A nanobody against a SnoaL-like protein from Gallaecimonas

The surface this nanobody covers is built mostly from helices, with adjoining loops and a little strand, and it mixes aliphatic and aromatic side chains with polar and charged ones. It belongs to a SnoaL-like domain-containing protein from Gallaecimonas.

Target sequence: MRLLYLLFLLLSTAAMANQDPLLLARKYMQAYTAMDYGELEQLYHFDAVFEDPSAAVQGNSQKLAGRQAILGFLKKAQRGVGQIRFVENNHMVIGSWVILVGEYHYLVSGPQFGLGPQPVWIVVKGITELNVDTGNQQIRTHRDMLDYEALPEQLQ

Starting nanobody: EVQLQASGGGFVQPGGSLRLSCAASGYTSSLKGVGWFRQAPGKEREFVSAIIWGKRVTTYYADSVKGRFTISRDNSKNTVYLQMNSLRAEDTATYYCAPIPLGPMRGGLDDPDYWGQGTQVTVSS

Predicted structure:
Amino acid sequence: MRLLYLLFLLLSTAAMANQDPLLLARKYMQAYTAMDYGELEQLYHFDAVFEDPSAAVQGNSQKLAGRQAILGFLKKAQRGVGQIRFVENNHMVIGSWVILVGEYHYLVSGPQFGLGPQPVWIVVKGITELNVDTGNQQIRTHRDMLDYEALPEQLQ
Amino acid sequence: EVQLQASGGGFVQPGGSLRLSCAASGYTSSLKGVGWFRQAPGKEREFVSAIIWGKRVTTYYADSVKGRFTISRDNSKNTVYLQMNSLRAEDTATYYCAPIPLGPMRGGLDDPDYWGQGTQVTVSS
Repeated sequence: MRLLYLLFLLLSTAAMANQDPLLLARKYMQAYTAMDYGELEQLYHFDAVFEDPSAAVQGNSQKLAGRQAILGFLKKAQRGVGQIRFVENNHMVIGSWVILVGEYHYLVSGPQFGLGPQPVWIVVKGITELNVDTGNQQIRTHRDMLDYEALPEQLQ
Repeated sequence: EVQLQASGGGFVQPGGSLRLSCAASGYTSSLKGVGWFRQAPGKEREFVSAIIWGKRVTTYYADSVKGRFTISRDNSKNTVYLQMNSLRAEDTATYYCAPIPLGPMRGGLDDPDYWGQGTQVTVSS
């Protein structure tokens, strides 16, 4: 009885540790889009990397190394953002890499973002690539490739 | 990459006027909007005005400057202007121009390499 119960507990914890990379990626995306920095602190690897080379078209290319650098950046970068949603249109899983194709929907401060006096929804399409660690239930890399050049056309 | 350079600041008495210029250079074909922002010492950067020229021209103003400031664009010079009238002491700041709209994932809002040097406006009191 006691030995079988311990074996069941070990099998249960092994099954939980053997998580689908896509499930971990979506858990991360929920925390990321909720702007839940406490949960994100647990989800980022100590040496995690966050980058958005596509933001260079707005003079804001990013590459951040380390959990604390990422959290500090997100807290500053997301000021004036009331809500974030990610609409996943497609995905690809290749080993520990999860590639999400979709749309970020941001509710942003109109004045802070140069969009008039009211909050405005903006949509940025693109790709988020995640390198995940299912063994530790953490994220090693978050890389965005987003179509910022389409934003002005969207507002016309 | 596009480069934006703000100029035209100076010293002015309350109630006076200045015109700021934002000159664009580099790969300007993707540039569809310019915003003016300002930062006073010890304060966070705030939005002032924007002009977007996609299919049509649309302008925006912060409430604090409406009726006093006018943004405009000269297509032939790749330059955006901010005409500032009825200036007040609280308009004292360094003024920056940047592409609009800004992406939601901006790094460090006070990074001088990202925003450039800006142009100082001082309204004496």

Residues are numbered sequentially along each chain, not by an antibody scheme. All structures here are predicted, and all binding outcomes are computed from them rather than measured. Each trial makes one substitution in the template, meaning the best design so far.

Trial 1. Lys32→Ile, in the binder's CDR1, is predicted to bind more weakly. The lysine lies against target Pro152, whereas the variant cannot be placed reliably on the target. Isoleucine is shorter, branched and uncharged, so the position may need lysine's reach or its charge. The template keeps Lys32.

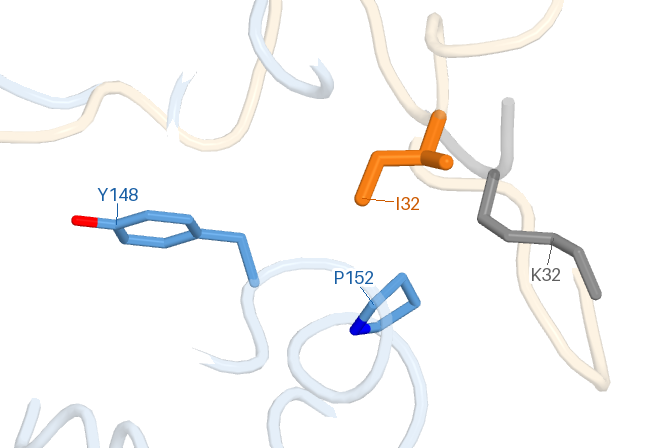
Lys32→Ile near target Tyr148 and Pro152, with the old side chain in gray, the new one in orange and target residues in blue, as in all the close-ups. Each close-up shows one of several predicted models, with close polar atoms joined by dashes; the text counts only contacts that most of the models share.

Trial 2. With Ile52→Thr in CDR2, computed binding goes down. The isoleucine rests against target Pro152 and Gln156, and the threonine variant has no dependable pose. Threonine keeps the branching but is smaller and carries a hydroxyl, which suggests that this spot needs more nonpolar bulk. Ile52 stays.

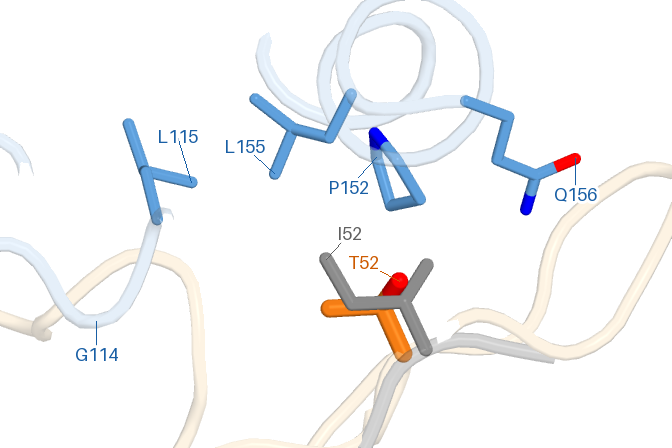
Ile52→Thr with target Gly114, Leu115, Pro152, Leu155 and Gln156.

Trial 3. Pro104→Asp, in CDR3, comes out behind in the prediction. The proline sits against the ring of target Tyr106; with aspartate, the binding mode becomes uncertain. Putting a charge beside an aromatic surface and releasing proline's restraint on the backbone could each be costly. The substitution is dropped.

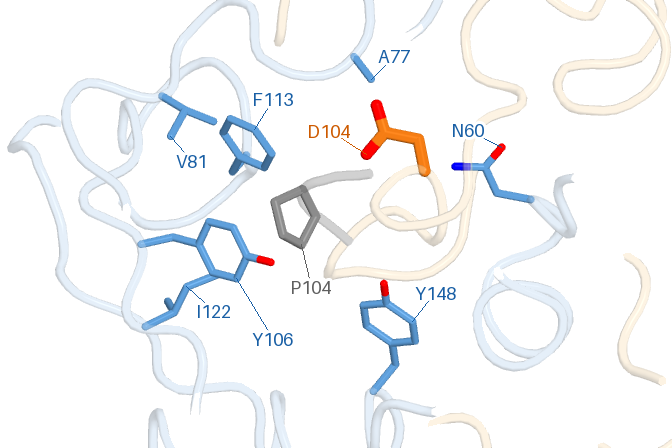
Pro104→Asp, with the variant laid onto the earlier design's pose, near target Tyr106, Phe113 and Ile122.

Trial 4. Asp110→Tyr, in CDR3, is predicted to bind more tightly. The aspartate has no consistent partner, while the tyrosine lies against target Arg79, plausibly because a broad ring suits arginine's long, flat-ended side chain. Binder Val2 also gains a backbone-to-backbone hydrogen bond with target Ala56, and binder Ile52 reaches target Leu155, although binder Met105 leaves target Phe50. Tyr110 joins the template.

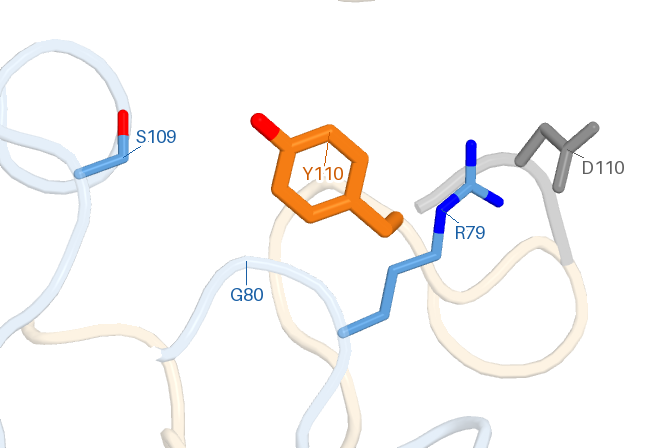
Asp110→Tyr, with the old binder laid onto the new pose, beside target Arg79, Gly80 and Ser109.

Trial 5. Pro104→Arg scores below the template. The proline's contact with target Tyr106 again gives way to a complex that cannot be modelled with confidence. Since both charges fare poorly, the likely preference is for a compact nonpolar residue, or for proline's rigidity itself. Pro104 remains.

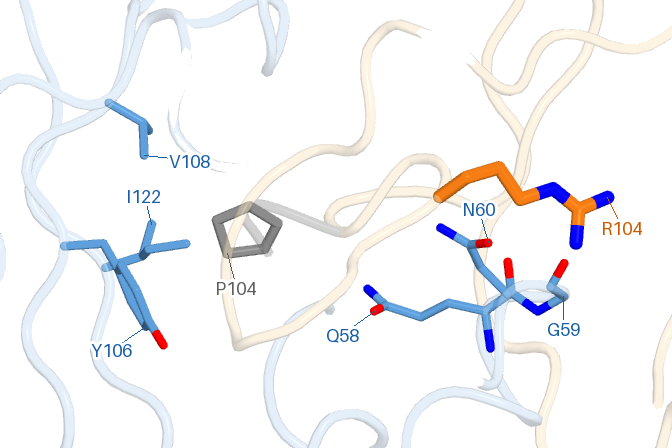
Pro104→Arg, with the variant laid onto the earlier design's pose, near target Tyr106, Val108 and Ile122.

Trial 6. Ser30→Lys, in CDR1, leaves computed binding about the same. The serine touches target Val57 and Glu149; the lysine gives up Val57 and forms a salt bridge with Glu149. Elsewhere, binder Tyr114 gains a hydrogen bond to the backbone of target Gln58, while the backbone of binder Lys55 loses one to target Gln156. These exchanges may cancel, and a new salt bridge need not be a net gain. The template keeps Ser30.

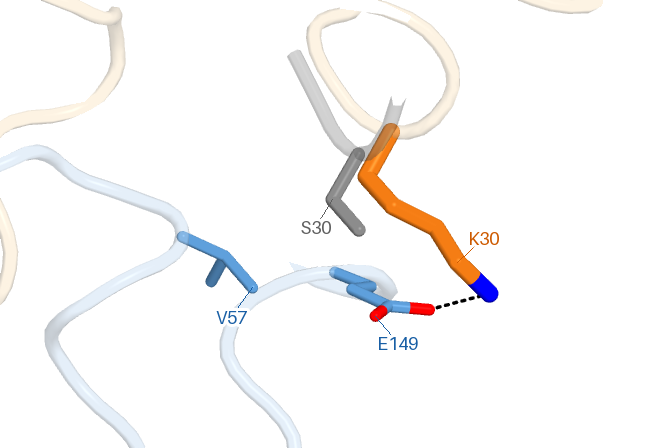
Ser30→Lys beside target Val57 and Glu149.

Trial 7. Tyr27→Gly, also in CDR1, scores about level with the template. The tyrosine leans on target Val57, and glycine makes no steady contact. Removing a whole aromatic side chain at so little predicted cost suggests that this contact is peripheral. With nothing gained, Tyr27 stays.

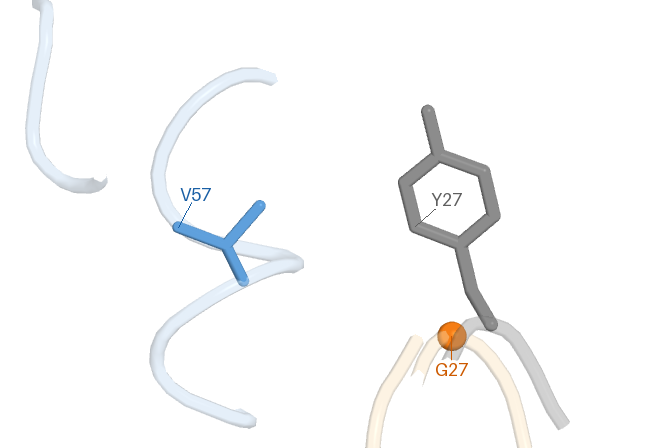
Tyr27→Gly beside target Val57.

Trial 8. Trp53→Phe, in CDR2, is predicted to bind far more weakly. The tryptophan only grazes target Gln156, yet the phenylalanine variant has no reliable pose. The contacts do not explain so large a drop. The larger ring may support the binder's own loops, but that is conjecture. Trp53 is retained.

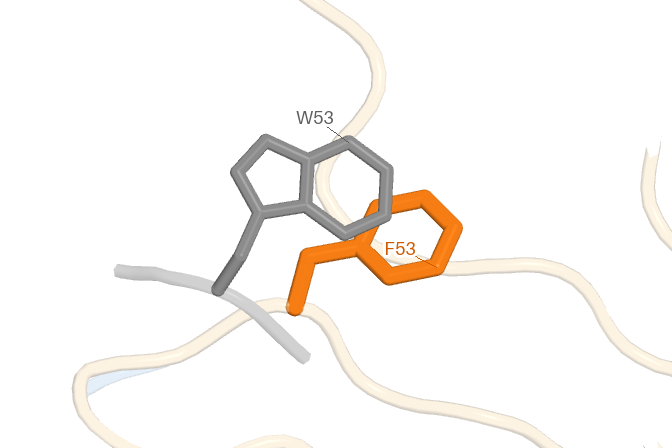
Trp53→Phe, with no target residue close enough to be drawn.

Trial 9. With Ile100→Trp in CDR3, computed binding goes up. The isoleucine only brushes target Pro152. Tryptophan spreads across target Gly114, Leu115 and Leu155 and hydrogen-bonds to the backbone of target Phe113. Its indole offers both a wide nonpolar face and an NH donor, a likely match for leucines beside an available backbone carbonyl. Binder Ile52 and Arg56 lose some contacts with target Gln156, evidently an affordable trade. Trp100 is carried forward.

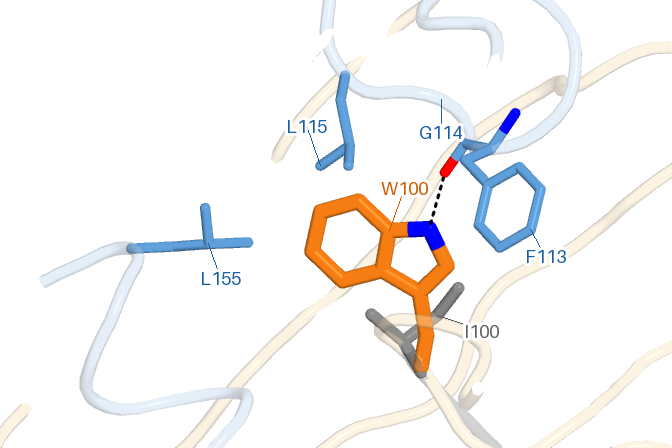
Ile100→Trp with target Phe113, Gly114, Leu115 and Leu155.

Trial 10. Gly108→Ser, in CDR3, makes no clear difference to the prediction. Both residues make only glancing contact with target Lys76 and Ala77, so there appears to be room for a small side chain but little for it to do. A salt bridge appears elsewhere, between binder Lys32 and target Glu149, without lifting the result. Gly108 stays.

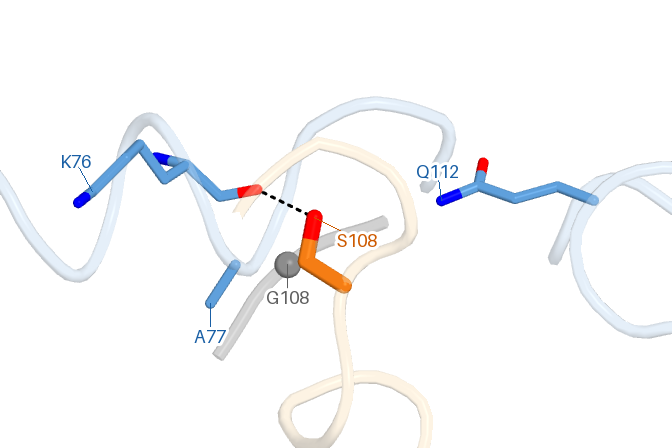
Gly108→Ser near target Lys76, Ala77 and Gln112.

Trial 11. Gly108→Glu comes out behind in the prediction. Where glycine skims target Lys76 and Ala77, glutamate skims Asn60 and Lys76 and forms no salt bridge. Binder Arg106 and Gly107 gain backbone hydrogen bonds with target Ala77, and binder Tyr110 reaches target Gly80. However, binder Trp100 loses its hydrogen bond to target Phe113, and binder Lys55 its bond to target Gln156. Given that serine is tolerated, glutamate's size or charge probably disturbs the loop. The template is unchanged.

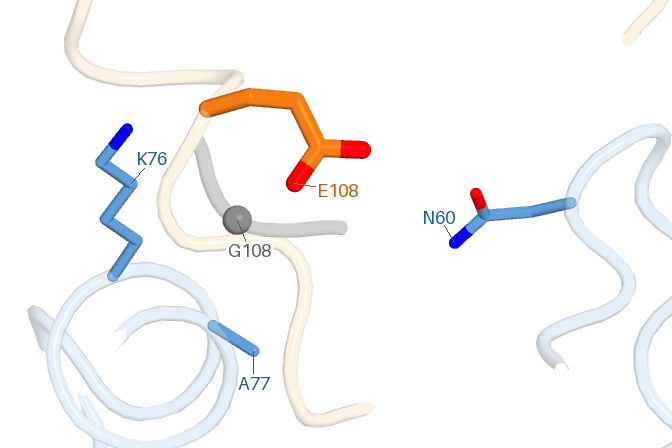
Gly108→Glu near target Asn60, Lys76 and Ala77.

Trial 12. Ile52→Met is predicted to bind about as tightly as the template. Methionine preserves isoleucine's contacts with target Pro152 and Gln156. Some others lapse, including binder Trp100 with target Leu155 and binder Leu109 with target Gln112. Taken with the threonine result, this suggests that nonpolar bulk matters here more than exact shape. Ile52 is kept.

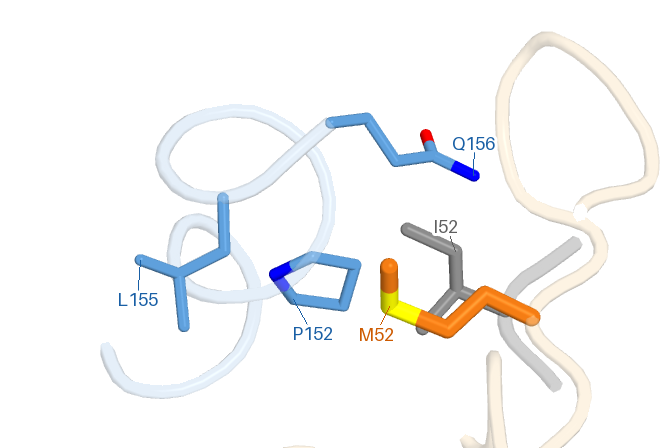
Ile52→Met against target Pro152, Leu155 and Gln156.

Trial 13. Arg106→Ala, in CDR3, scores above the template. The arginine makes only faint contact with target Gln58, Asn60 and Ala77. Alanine nestles against target Ala55 and Gln58, and its backbone hydrogen-bonds to Asn60. Binder Pro104 gains contact with target Val108 and Phe113, and binder Lys32 forms its salt bridge with target Glu149. Shedding a long, poorly engaged side chain seems to let the loop settle closer. Ala106 enters the template.

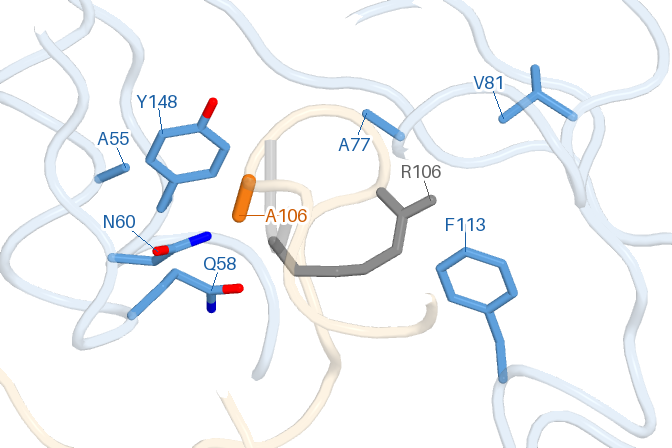
Arg106→Ala among target residues including Ala55, Gln58 and Asn60.

Trial 14. With Pro101→Val in CDR3, computed binding goes down sharply. The proline lies against target Leu151, Pro152 and Leu155, and its backbone hydrogen-bonds to target Gln58. Valine retains only a simple contact with Gln58, and the pose shifts. Binder Glu1 and Val2 lose their hydrogen bonds to the backbone of target Asn60 and Ala56, and new contacts, such as binder Leu102 with target Leu151, do not compensate. Valine is similarly sized and nonpolar, so proline's ring shape and backbone restraint are probably what count. Pro101 stays.

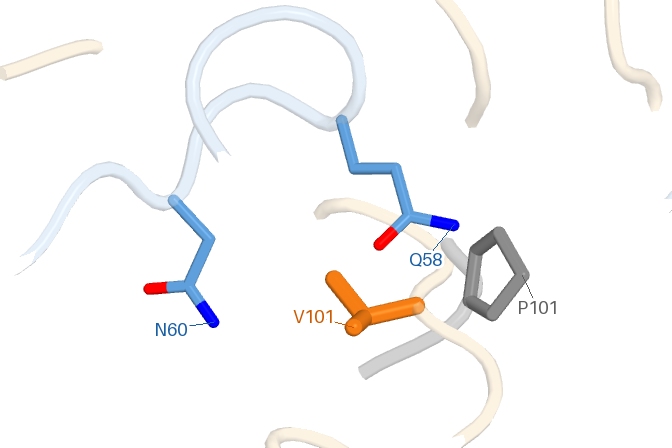
Pro101→Val, with the old binder laid onto the new pose, near target Gln58 and Asn60.

Trial 15. Tyr114→Thr, in CDR3, is predicted to bind more weakly. The tyrosine hydrogen-bonds to the backbone of target Gln58 and rests against Asn60. Threonine also has a hydroxyl but makes no lasting contact, presumably because it is too short. Binder Pro104 trades target Val108 and Phe113 for Val124, and the salt bridge from binder Lys32 to target Glu149 disappears. Tyr114 is retained.

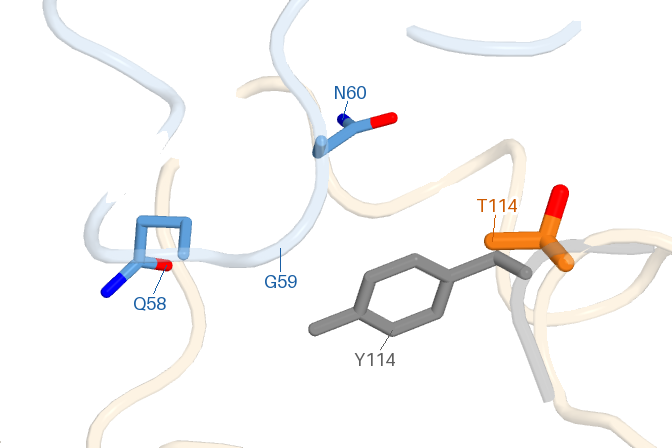
Tyr114→Thr near target Gln58, Gly59 and Asn60.

The best design overall is the one from trial 13, combining Asp110→Tyr, Ile100→Trp and Arg106→Ala. It is predicted to bind far more tightly than the starting nanobody, with a confidently modelled interface.

Final nanobody: EVQLQASGGGFVQPGGSLRLSCAASGYTSSLKGVGWFRQAPGKEREFVSAIIWGKRVTTYYADSVKGRFTISRDNSKNTVYLQMNSLRAEDTATYYCAPWPLGPMAGGLYDPDYWGQGTQVTVSS

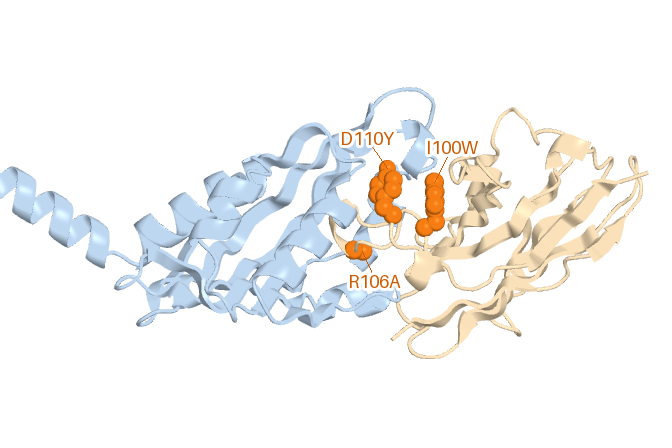
The whole final complex, with the target in pale blue, the binder in pale orange and the side chains that differ from the start as orange spheres.

The predictions favor a binder whose CDR3 fits closely against the target's nonpolar patches. They favor a large aromatic donor at binder position 100, covering target Leu115 and Leu155 and bonding to the backbone of Phe113. Proline suits position 101, against target Leu151, Pro152 and Leu155, and position 104, against target Tyr106, Val108, Phe113 and Ile122. Position 106 does better with a small side chain beside target Ala55 and Gln58. Tyrosine suits position 110, against target Arg79, and position 114, where it reaches the backbone of target Gln58.

Outside CDR3, the predictions favor keeping binder Lys32 near target Glu149 and Pro152, a sizeable nonpolar residue at 52, and Trp53 despite its slight contact. Binder positions 27 and 30 tolerate the substitutions tried, and 108 accepts glycine or serine. The changes to avoid, on these predictions, are charge at 104, glutamate at 108, valine at 101, isoleucine at 32, threonine at 52 or 114, and phenylalanine at 53.